# A nanobody against holo-[acyl-carrier-protein] synthase

The target is bacterial holo-[acyl-carrier-protein] synthase.

Target sequence: MIHGIGIDMVAVSRMRDNIDQYGNNFASKILNDHELKEYESVSSPAHYLAKHFAAKEALTKALGTGFRDGISLKNISIHHETSGQPRIVCDGKTREIMSSIGIVSCHLSLSDEKDYAYACVVLEKTHAAGH

Starting nanobody: QVQLVESGGGLVQAGDSLRLACAASGITISDVPMGWFRQAPGKEREYIARISDMFGLTYYADSVKGRYTISRDNAKNTAYLQMNSLKPEDTANYYCAAREYTPRSRGGEEFDYWGQGTQVTVSS

Structure prediction before any mutation:
């Protein structure tokens, strides 16, 4: 049923300091091109980065892989439903690996406060057919 | 009890190279940004180089860009400053610094830990 659970917490100050020192050279290490376009207009770039990084880290923890074998920050995107509910969209090698191990559902919860962003990811296998 | 200890300073001639080391204890340098500063007699402290805790991003002041290289060896828990093509105006006390992130970073000169410094003197 559950393949894995991942949680991550990211200090907003860590993001803010790196943005202040490195600008978009830093942001582009975390965000893909689609996310970068959104990032340019958000009210709090540091919170945006903290949430996106936390979500992507939580996904790799739920997978049990880390960022290797073609799983990268660039093939993971955080999108929002019309309700505002966040979800993970994977492409490239990340999508291929998730399919190959039989992942059928990816659940994301995000929260942030003044000083921290938190992400929780739950990955499901519904039955052995995804083997 | 975080400690940063600089070494590798000394007296050299213009055009020479030096490599400074900053050995850290009580903190894991791969988890934090590290910086190098220098202060010549009677001058304000100058921020000259930084290496990020993330992605290996670096910063250099214009006064040293192209001549200095910051790096670190995570296995030895040591940061380095390679200084090439040294000039008399590079004469200063050199300090390494580390930041430990807090929930409320204020930016600016918020390095939390400092070494005692190592003197570099470049004769013409």
């Amino acid at each position: 049923m559950i393949h894995g659970i991942g949680i991550d917490m990211v200090a907003v100050s860590r993001m803010r300091d790196n943005i202040d020192q490195y600008g978009n050279n830093f942001a582009s290490k975390i965000l893909n091109d689609h996310e970068l376009k959104e990032y340019e207009s958000v009210s709090s770039p540091a919170h945006y980065l903290a949430k996106h990084f936390a979500a992507k880290e939580a996904l790799t923890k739920a997978l049990g892989t880390g960022f290797r074998d073609g799983i990268s920050l660039k093939n993971i995107s955080i999108h929002h439903e019309t309700s505002g509910q966040p979800r993970i969209v994977c492409d490239g090698k990340t999508r291929e690996i998730m399919s190959s191990i039989g992942i059928v559902s990816c659940h994301l919860s995000l929260s942030d406060e003044k000083d921290y962003a938190y992400a929780c990811v739950v990955l499901e296998k519904t039955h052995a057919a995804g083997h | 009890q975080v400690q940063l200890v600089e070494s590798g300073g000394g007296l050299v001639q213009a055009g020479d190279s030096l490599r400074l080391a900053c050995a850290a204890s009580g903190i894991t340098i791969s988890d934090v940004p590290m910086g190098w500063f220098r202060q010549a007699p009677g001058k304000e402290r100058e921020y000259i180089a930084r290496i990020s805790d993330m992605f290996g991003l670096t910063y250099y002041a214009d006064s040293v860009k192209g001549r200095y290289t910051i790096s670190r060896d995570n296995a030895k828990n040591t940061a380095y400053l390679q200084m090439n093509s040294l000039k008399p105006e590079d004469t200063a006390n050199y300090y390494c610094a580390a930041r430990e992130y807090t929930p409320r970073s204020r930016g600016g000169e918020e390095f939390d830990y400092w070494g005692q410094g190592t003197q570099v003197t470049v004769s013409s």

All structures and binding outcomes described here come from a model, and none has been measured.

## CDR2 and its neighbours around target Gln21 and Tyr22

The first mutant makes two changes to the starting nanobody, Arg50Tyr and Leu57Arg (numbered sequentially along the chain). Arg50 rests against target Gln21, while Leu57 lies against target Tyr22 and Phe26 and shares a backbone hydrogen bond with Tyr22. The pair is predicted to impair binding severely, so the starting design remains the reference, the best so far, on which each mutant is built and against which it is judged. The model finds no reliable pose. A charge on the aromatic patch may be costly, but either change could be responsible.

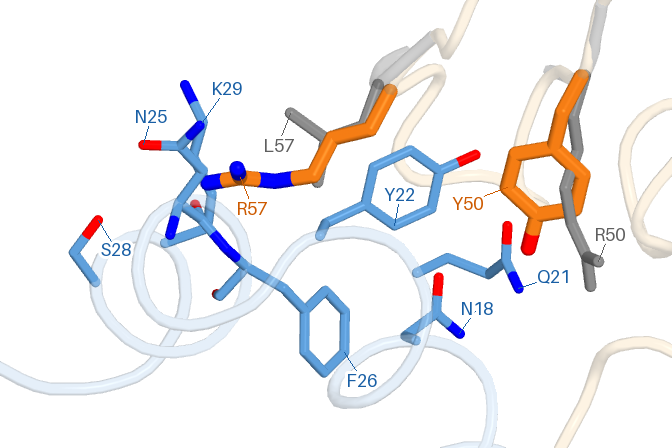
Leu57Arg and Arg50Tyr are overlaid on the reference pose near target Gln21, Tyr22, Phe26 and Lys29, with old side chains gray, new ones orange and target residues blue. Each close-up shows one of several predicted models, with close polar atoms joined by dashes; the text goes by what most predictions agree on, which may be fewer bonds.

Tyr59Phe removes the hydroxyl from a CDR2 residue that only grazes target Tyr22. This mutant is far less likely to bind, by the model, and its placement is uncertain. The hydroxyl appears to matter, though such a faint contact does not explain why.

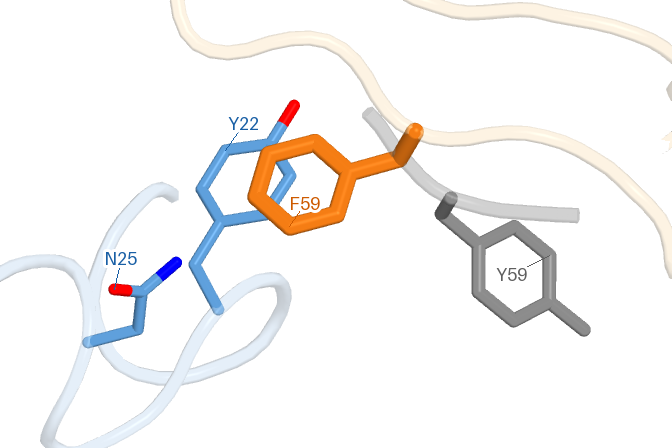
Tyr59Phe is shown beside target Tyr22 and Asn25.

Pro33Val in CDR1 and Gly56Asp in CDR2 alter two residues that have no lasting contact with the target. The mutant performs about as well as the reference in silico and is not kept. Val33 brushes target Asp17, and Asp56 finds no steady partner. Hydrogen bonds from binder Tyr47 to target Gln21 and from binder Ser52 to target Tyr22 disappear, which suggests that neither is indispensable.

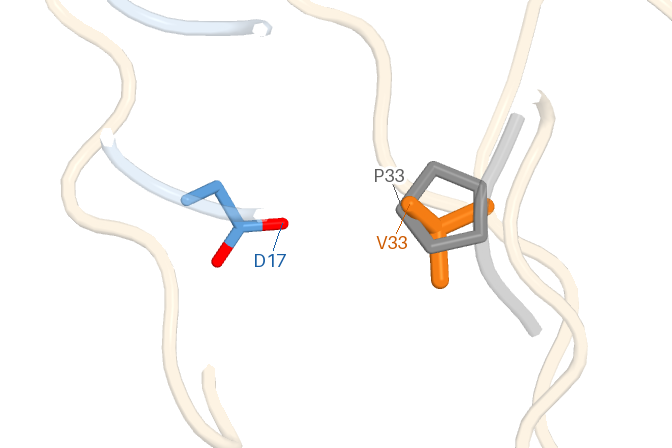
Pro33Val is shown beside target Asp17.

## The CDR2 tip and the patch around target Phe26

Arg50Tyr next appears with Phe55Pro. Arg50 touches target Gln21, and the ring of Phe55 sits among target Phe26, Lys29, Ile30 and Leu73. The combination is expected to hurt greatly, and no trustworthy complex emerges. Proline offers less nonpolar surface and could distort the loop, although its effect cannot be separated from that of Tyr50.

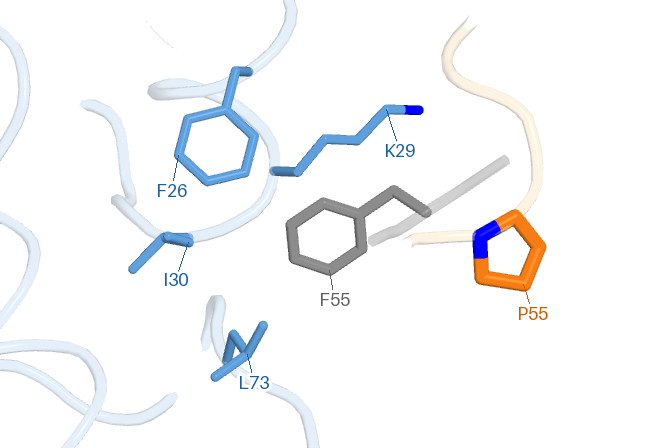
Phe55Pro is overlaid on the reference pose among target Phe26, Lys29, Ile30 and Leu73.

Phe55Leu alone replaces the ring in that same patch with a smaller, aliphatic side chain. The mutant is expected to be a much weaker binder. Leu55 still meets target Phe26, Lys29 and Ile30, but no longer reaches Leu73. Binder Leu57 gains contact with target Lys29, while binder Tyr47 and Ser52 again lose their bonds to target Gln21 and Tyr22. Since those bonds are lost without evident cost in the Pro33Val and Gly56Asp mutant, poorer filling of the hydrophobic patch is the likelier cause.

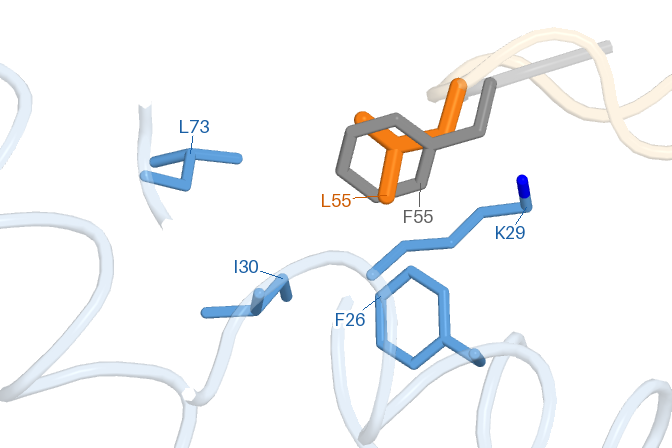
Phe55Leu is shown among target Phe26, Lys29, Ile30 and Leu73.

Phe55Tyr adds a hydroxyl to the ring in this patch, and the accompanying Arg50Glu reverses the charge beside target Gln21. In silico, the mutant underperforms by a wide margin, with no dependable pose. The hydroxyl may be hard to accommodate among nonpolar groups, or Glu50 may be repelled by nearby target Asp17.

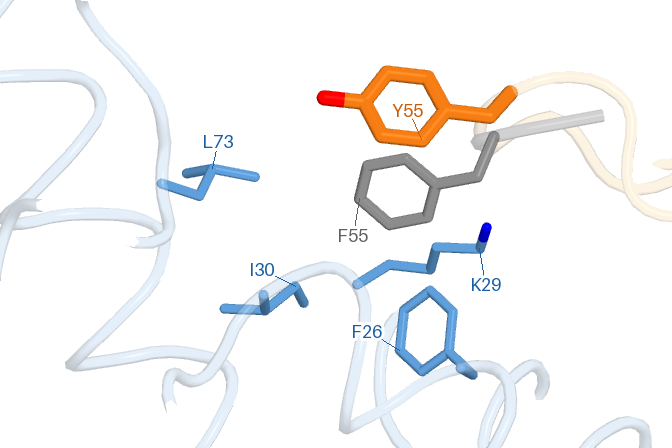
Phe55Tyr is overlaid on the reference pose among target Phe26, Lys29, Ile30 and Leu73.

## Along the target helix from Ser13 to Tyr22

Asp53Ser and Tyr101Arg change CDR2 and CDR3 together. Asp53 forms a salt bridge with target Arg14 and a hydrogen bond with target Asn18, and Tyr101 lies across target Ser13, Arg14 and Asp17. These changes are predicted to impair binding sharply. The model cannot place the mutant with confidence, but electrostatics offers a plausible reason: target Arg14 would lose a negative partner and acquire a positive neighbour.

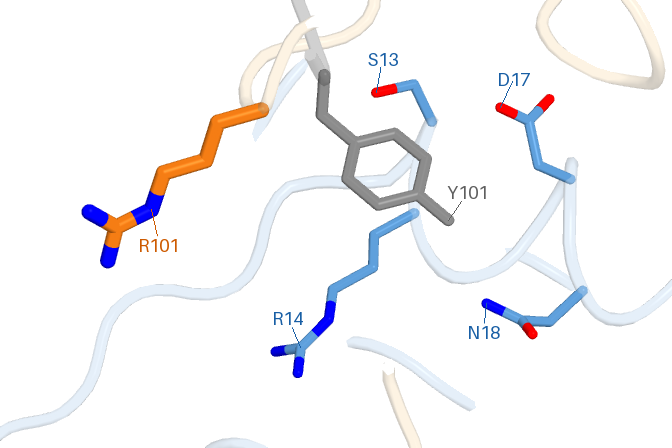
Tyr101Arg is overlaid on the reference pose near target Ser13, Arg14, Asp17 and Asn18.

Ser52Lys comes with Tyr59Gly. Ser52 hydrogen-bonds to target Asn18 and nestles against target Tyr22, sharing a backbone hydrogen bond with it, while Tyr59 skims the same tyrosine. By the model, binding becomes much less likely, and the pose is unresolved. Lysine may be too long for the serine's niche. Glycine also removes the Tyr59 hydroxyl, whose loss alone already looks costly.

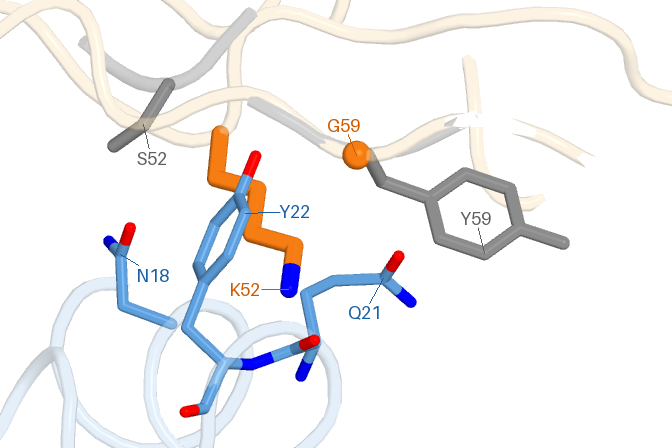
Ser52Lys and Tyr59Gly are overlaid on the reference pose near target Asn18, Gln21 and Tyr22.

Arg50Thr shortens the side chain against target Gln21, and Leu57Asp replaces the leucine on target Tyr22 and Phe26. Together they are expected to hurt badly, and no convincing arrangement is found. As with Leu57Arg, a charged group may be a poor match for the two rings, but both mutants also alter binder position 50.

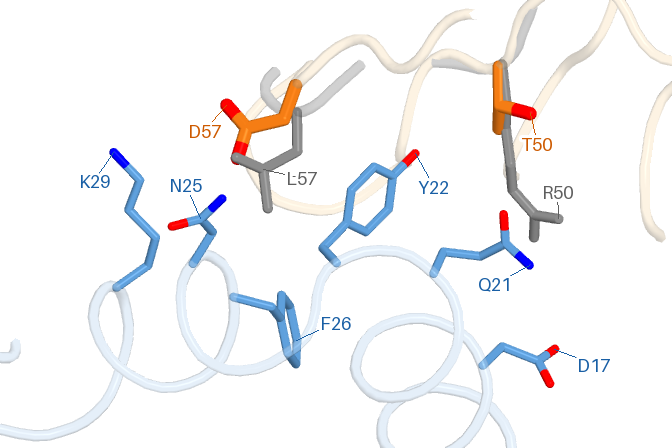
Leu57Asp and Arg50Thr are overlaid on the reference pose near target Asp17, Gln21, Tyr22 and Phe26.

Arg50Asn is paired with Gly108His in CDR3. Arg50 leans on target Gln21, whereas Gly108 has no persistent contact. This mutant outperforms the starting design in silico and becomes the reference. Asn50 hydrogen-bonds to target Gln21 and Tyr22, and His108 settles against Gln21, although binder Asp53 loses its bond to target Asn18. A short amide that can both donate and accept hydrogen bonds may suit this neutral, polar spot, but the credit belongs to the pair.

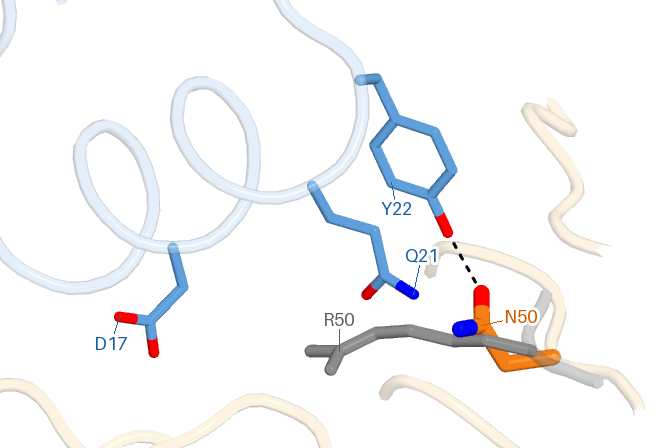
Arg50Asn is shown with target Asp17, Gln21 and Tyr22.

## CDR3 and CDR2 between target Arg16 and Lys29

Ser105Pro changes a CDR3 residue in glancing contact with target Arg16 and Asp17. It is predicted to improve binding and joins Asn50 and His108 in the reference. Pro105 makes fuller contact with target Arg16. Its ring probably offers a nonpolar surface to the long arginine side chain, and its restricted backbone may steady the loop.

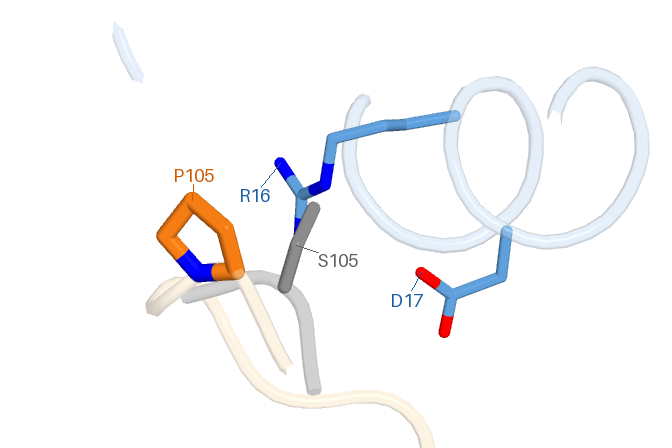
Ser105Pro is shown beside target Arg16 and Asp17.

Leu57Ile and Pro105Tyr replace the leucine on target Tyr22 and Phe26 and the new proline on target Arg16. A far weaker binder is expected, and the reference stands. Ile57 touches target Tyr22, Phe26 and Lys29 but lacks the backbone hydrogen bond to Tyr22. Tyr105 lies against target Arg16 and Asp17 and hydrogen-bonds to target Asp20, while binder Tyr101 loses contact with target Ser13. Added contacts thus do not guarantee a better prediction. Isoleucine's branch near the backbone may shift CDR2, or CDR3 may miss the stiffness of proline.

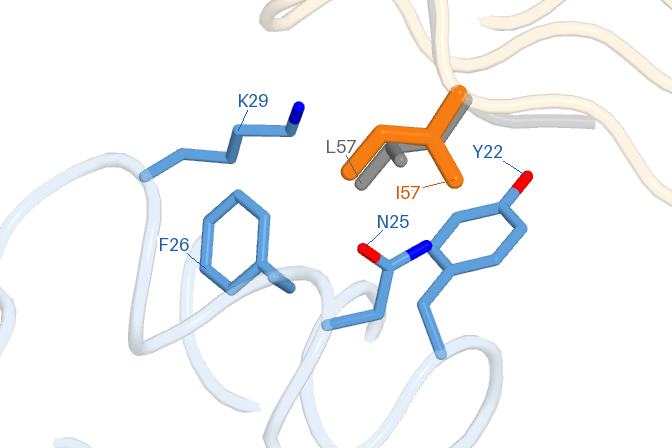
Leu57Ile is shown with target Tyr22, Asn25, Phe26 and Lys29.

## Both loops at target Asn18 and Gln21

Asn50Arg and His108Gly restore two starting residues while retaining Pro105. In the reference, Asn50 hydrogen-bonds to target Tyr22 and His108 rests on target Gln21. The reversal is expected to hurt considerably and is discarded. Arg50 touches target Gln21 and forms a salt bridge with target Asp17, while Gly108 has no steady contact. Binder Asp53 regains its bond to target Asn18 and binder Pro103 meets target Tyr116, but Pro105 loses its packing against target Arg16. The proline's contact may therefore depend on how binder positions 50 and 108 seat the loops, and the new salt bridge apparently fails to compensate.

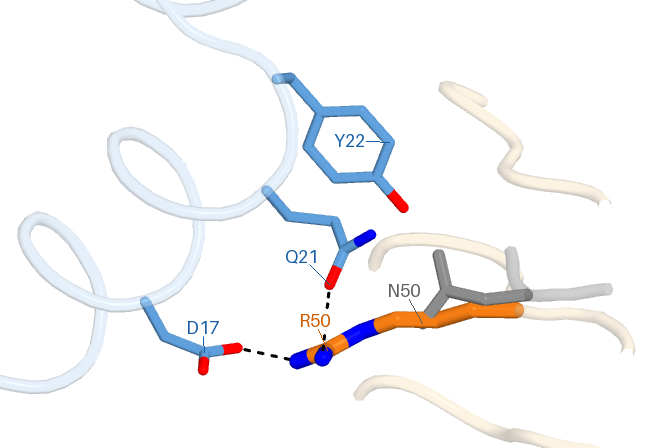
Asn50Arg is shown with target Asp17, Gln21 and Tyr22.

His108Pro and Phe111Tyr both fall in CDR3, where His108 lies against target Gln21 and Phe111 has no regular partner on the target. The mutant is more likely to bind, by the model, and both changes are carried forward. Pro108 only brushes Gln21, and Tyr111 makes no steady contact, so the contacts do not explain the gain. A more favorable loop shape is one possibility. The histidine's packing, in any case, seems not to be essential.

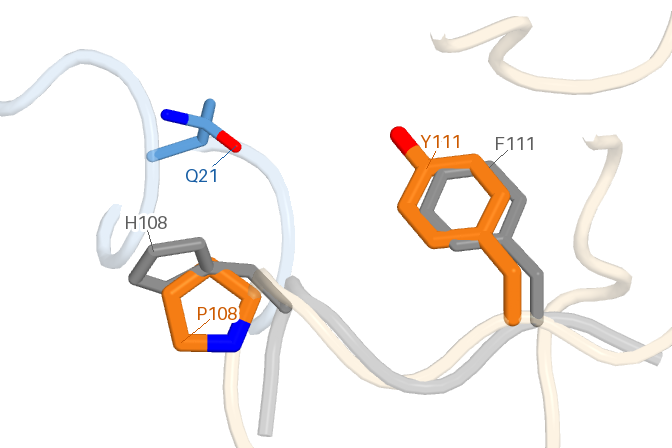
His108Pro and Phe111Tyr are shown with target Gln21.

Ser52Thr adds a methyl group to the serine bonded to target Asn18 and Tyr22. With it, Tyr101Phe removes the hydroxyl from a residue that covers target Ser13, Arg14 and Asp17 and, in this reference, also hydrogen-bonds to target Asn18. The mutant heavily underperforms in silico and cannot be positioned reliably. Both changes could disturb hydrogen bonding around Asn18, one by crowding and the other by removing a polar group, but neither is tested alone.

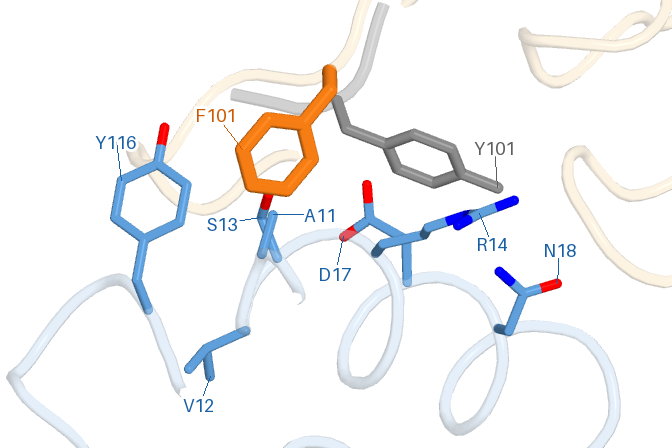
Tyr101Phe is overlaid on the reference pose near target Ser13, Arg14, Asp17 and Asn18.

## The interface as a whole

The best design carries Arg50Asn, Ser105Pro, Gly108Pro and Phe111Tyr relative to the start. It is expected to be a much stronger binder than the starting nanobody, and its interface is modelled with confidence.

Final nanobody: QVQLVESGGGLVQAGDSLRLACAASGITISDVPMGWFRQAPGKEREYIANISDMFGLTYYADSVKGRYTISRDNAKNTAYLQMNSLKPEDTANYYCAAREYTPRPRGPEEYDYWGQGTQVTVSS

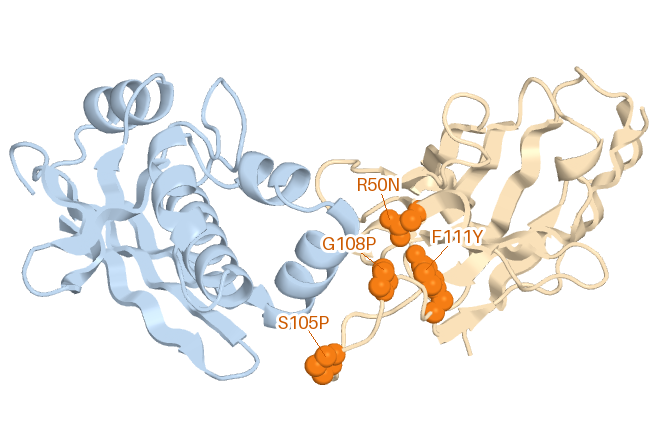
The final complex is shown with the target pale blue, the binder pale orange and the side chains that differ from the start as orange spheres.

The predictions favor a binder that covers the target's hydrophobic patch with CDR2. Binder Phe55 reaches across target Phe26, Lys29 and Ile30 to Leu73, where a leucine falls short. Binder Leu57 covers target Tyr22 and Phe26 while keeping a backbone hydrogen bond. Binder Met54, never varied, lies against target Arg14, Met15, Phe26 and Phe53.

Along the polar face of the helix, the favored design offers compact hydrogen-bonding residues and complementary charges. Its Asn50 meets target Gln21 and Tyr22, and its Ser52 and Tyr101 both bond to target Asn18. Binder Asp53 pairs with target Arg14, and binder Arg99 with target Asp17. Tyrosine is preferred to phenylalanine at binder position 59, which ends up against target Gln21. In CDR3, proline is favored at position 105, beside target Arg16, which also shares backbone hydrogen bonds with binder residues 102 to 104. Pro108 and Tyr111 are supported only as a pair.

The predictions argue most directly against shrinking binder Phe55 or removing the hydroxyl of Tyr59. With less certainty, because the changes come in pairs, they also discourage charge or branching near the backbone at binder position 57, extra bulk at 52, and replacement of Asp53 or Tyr101.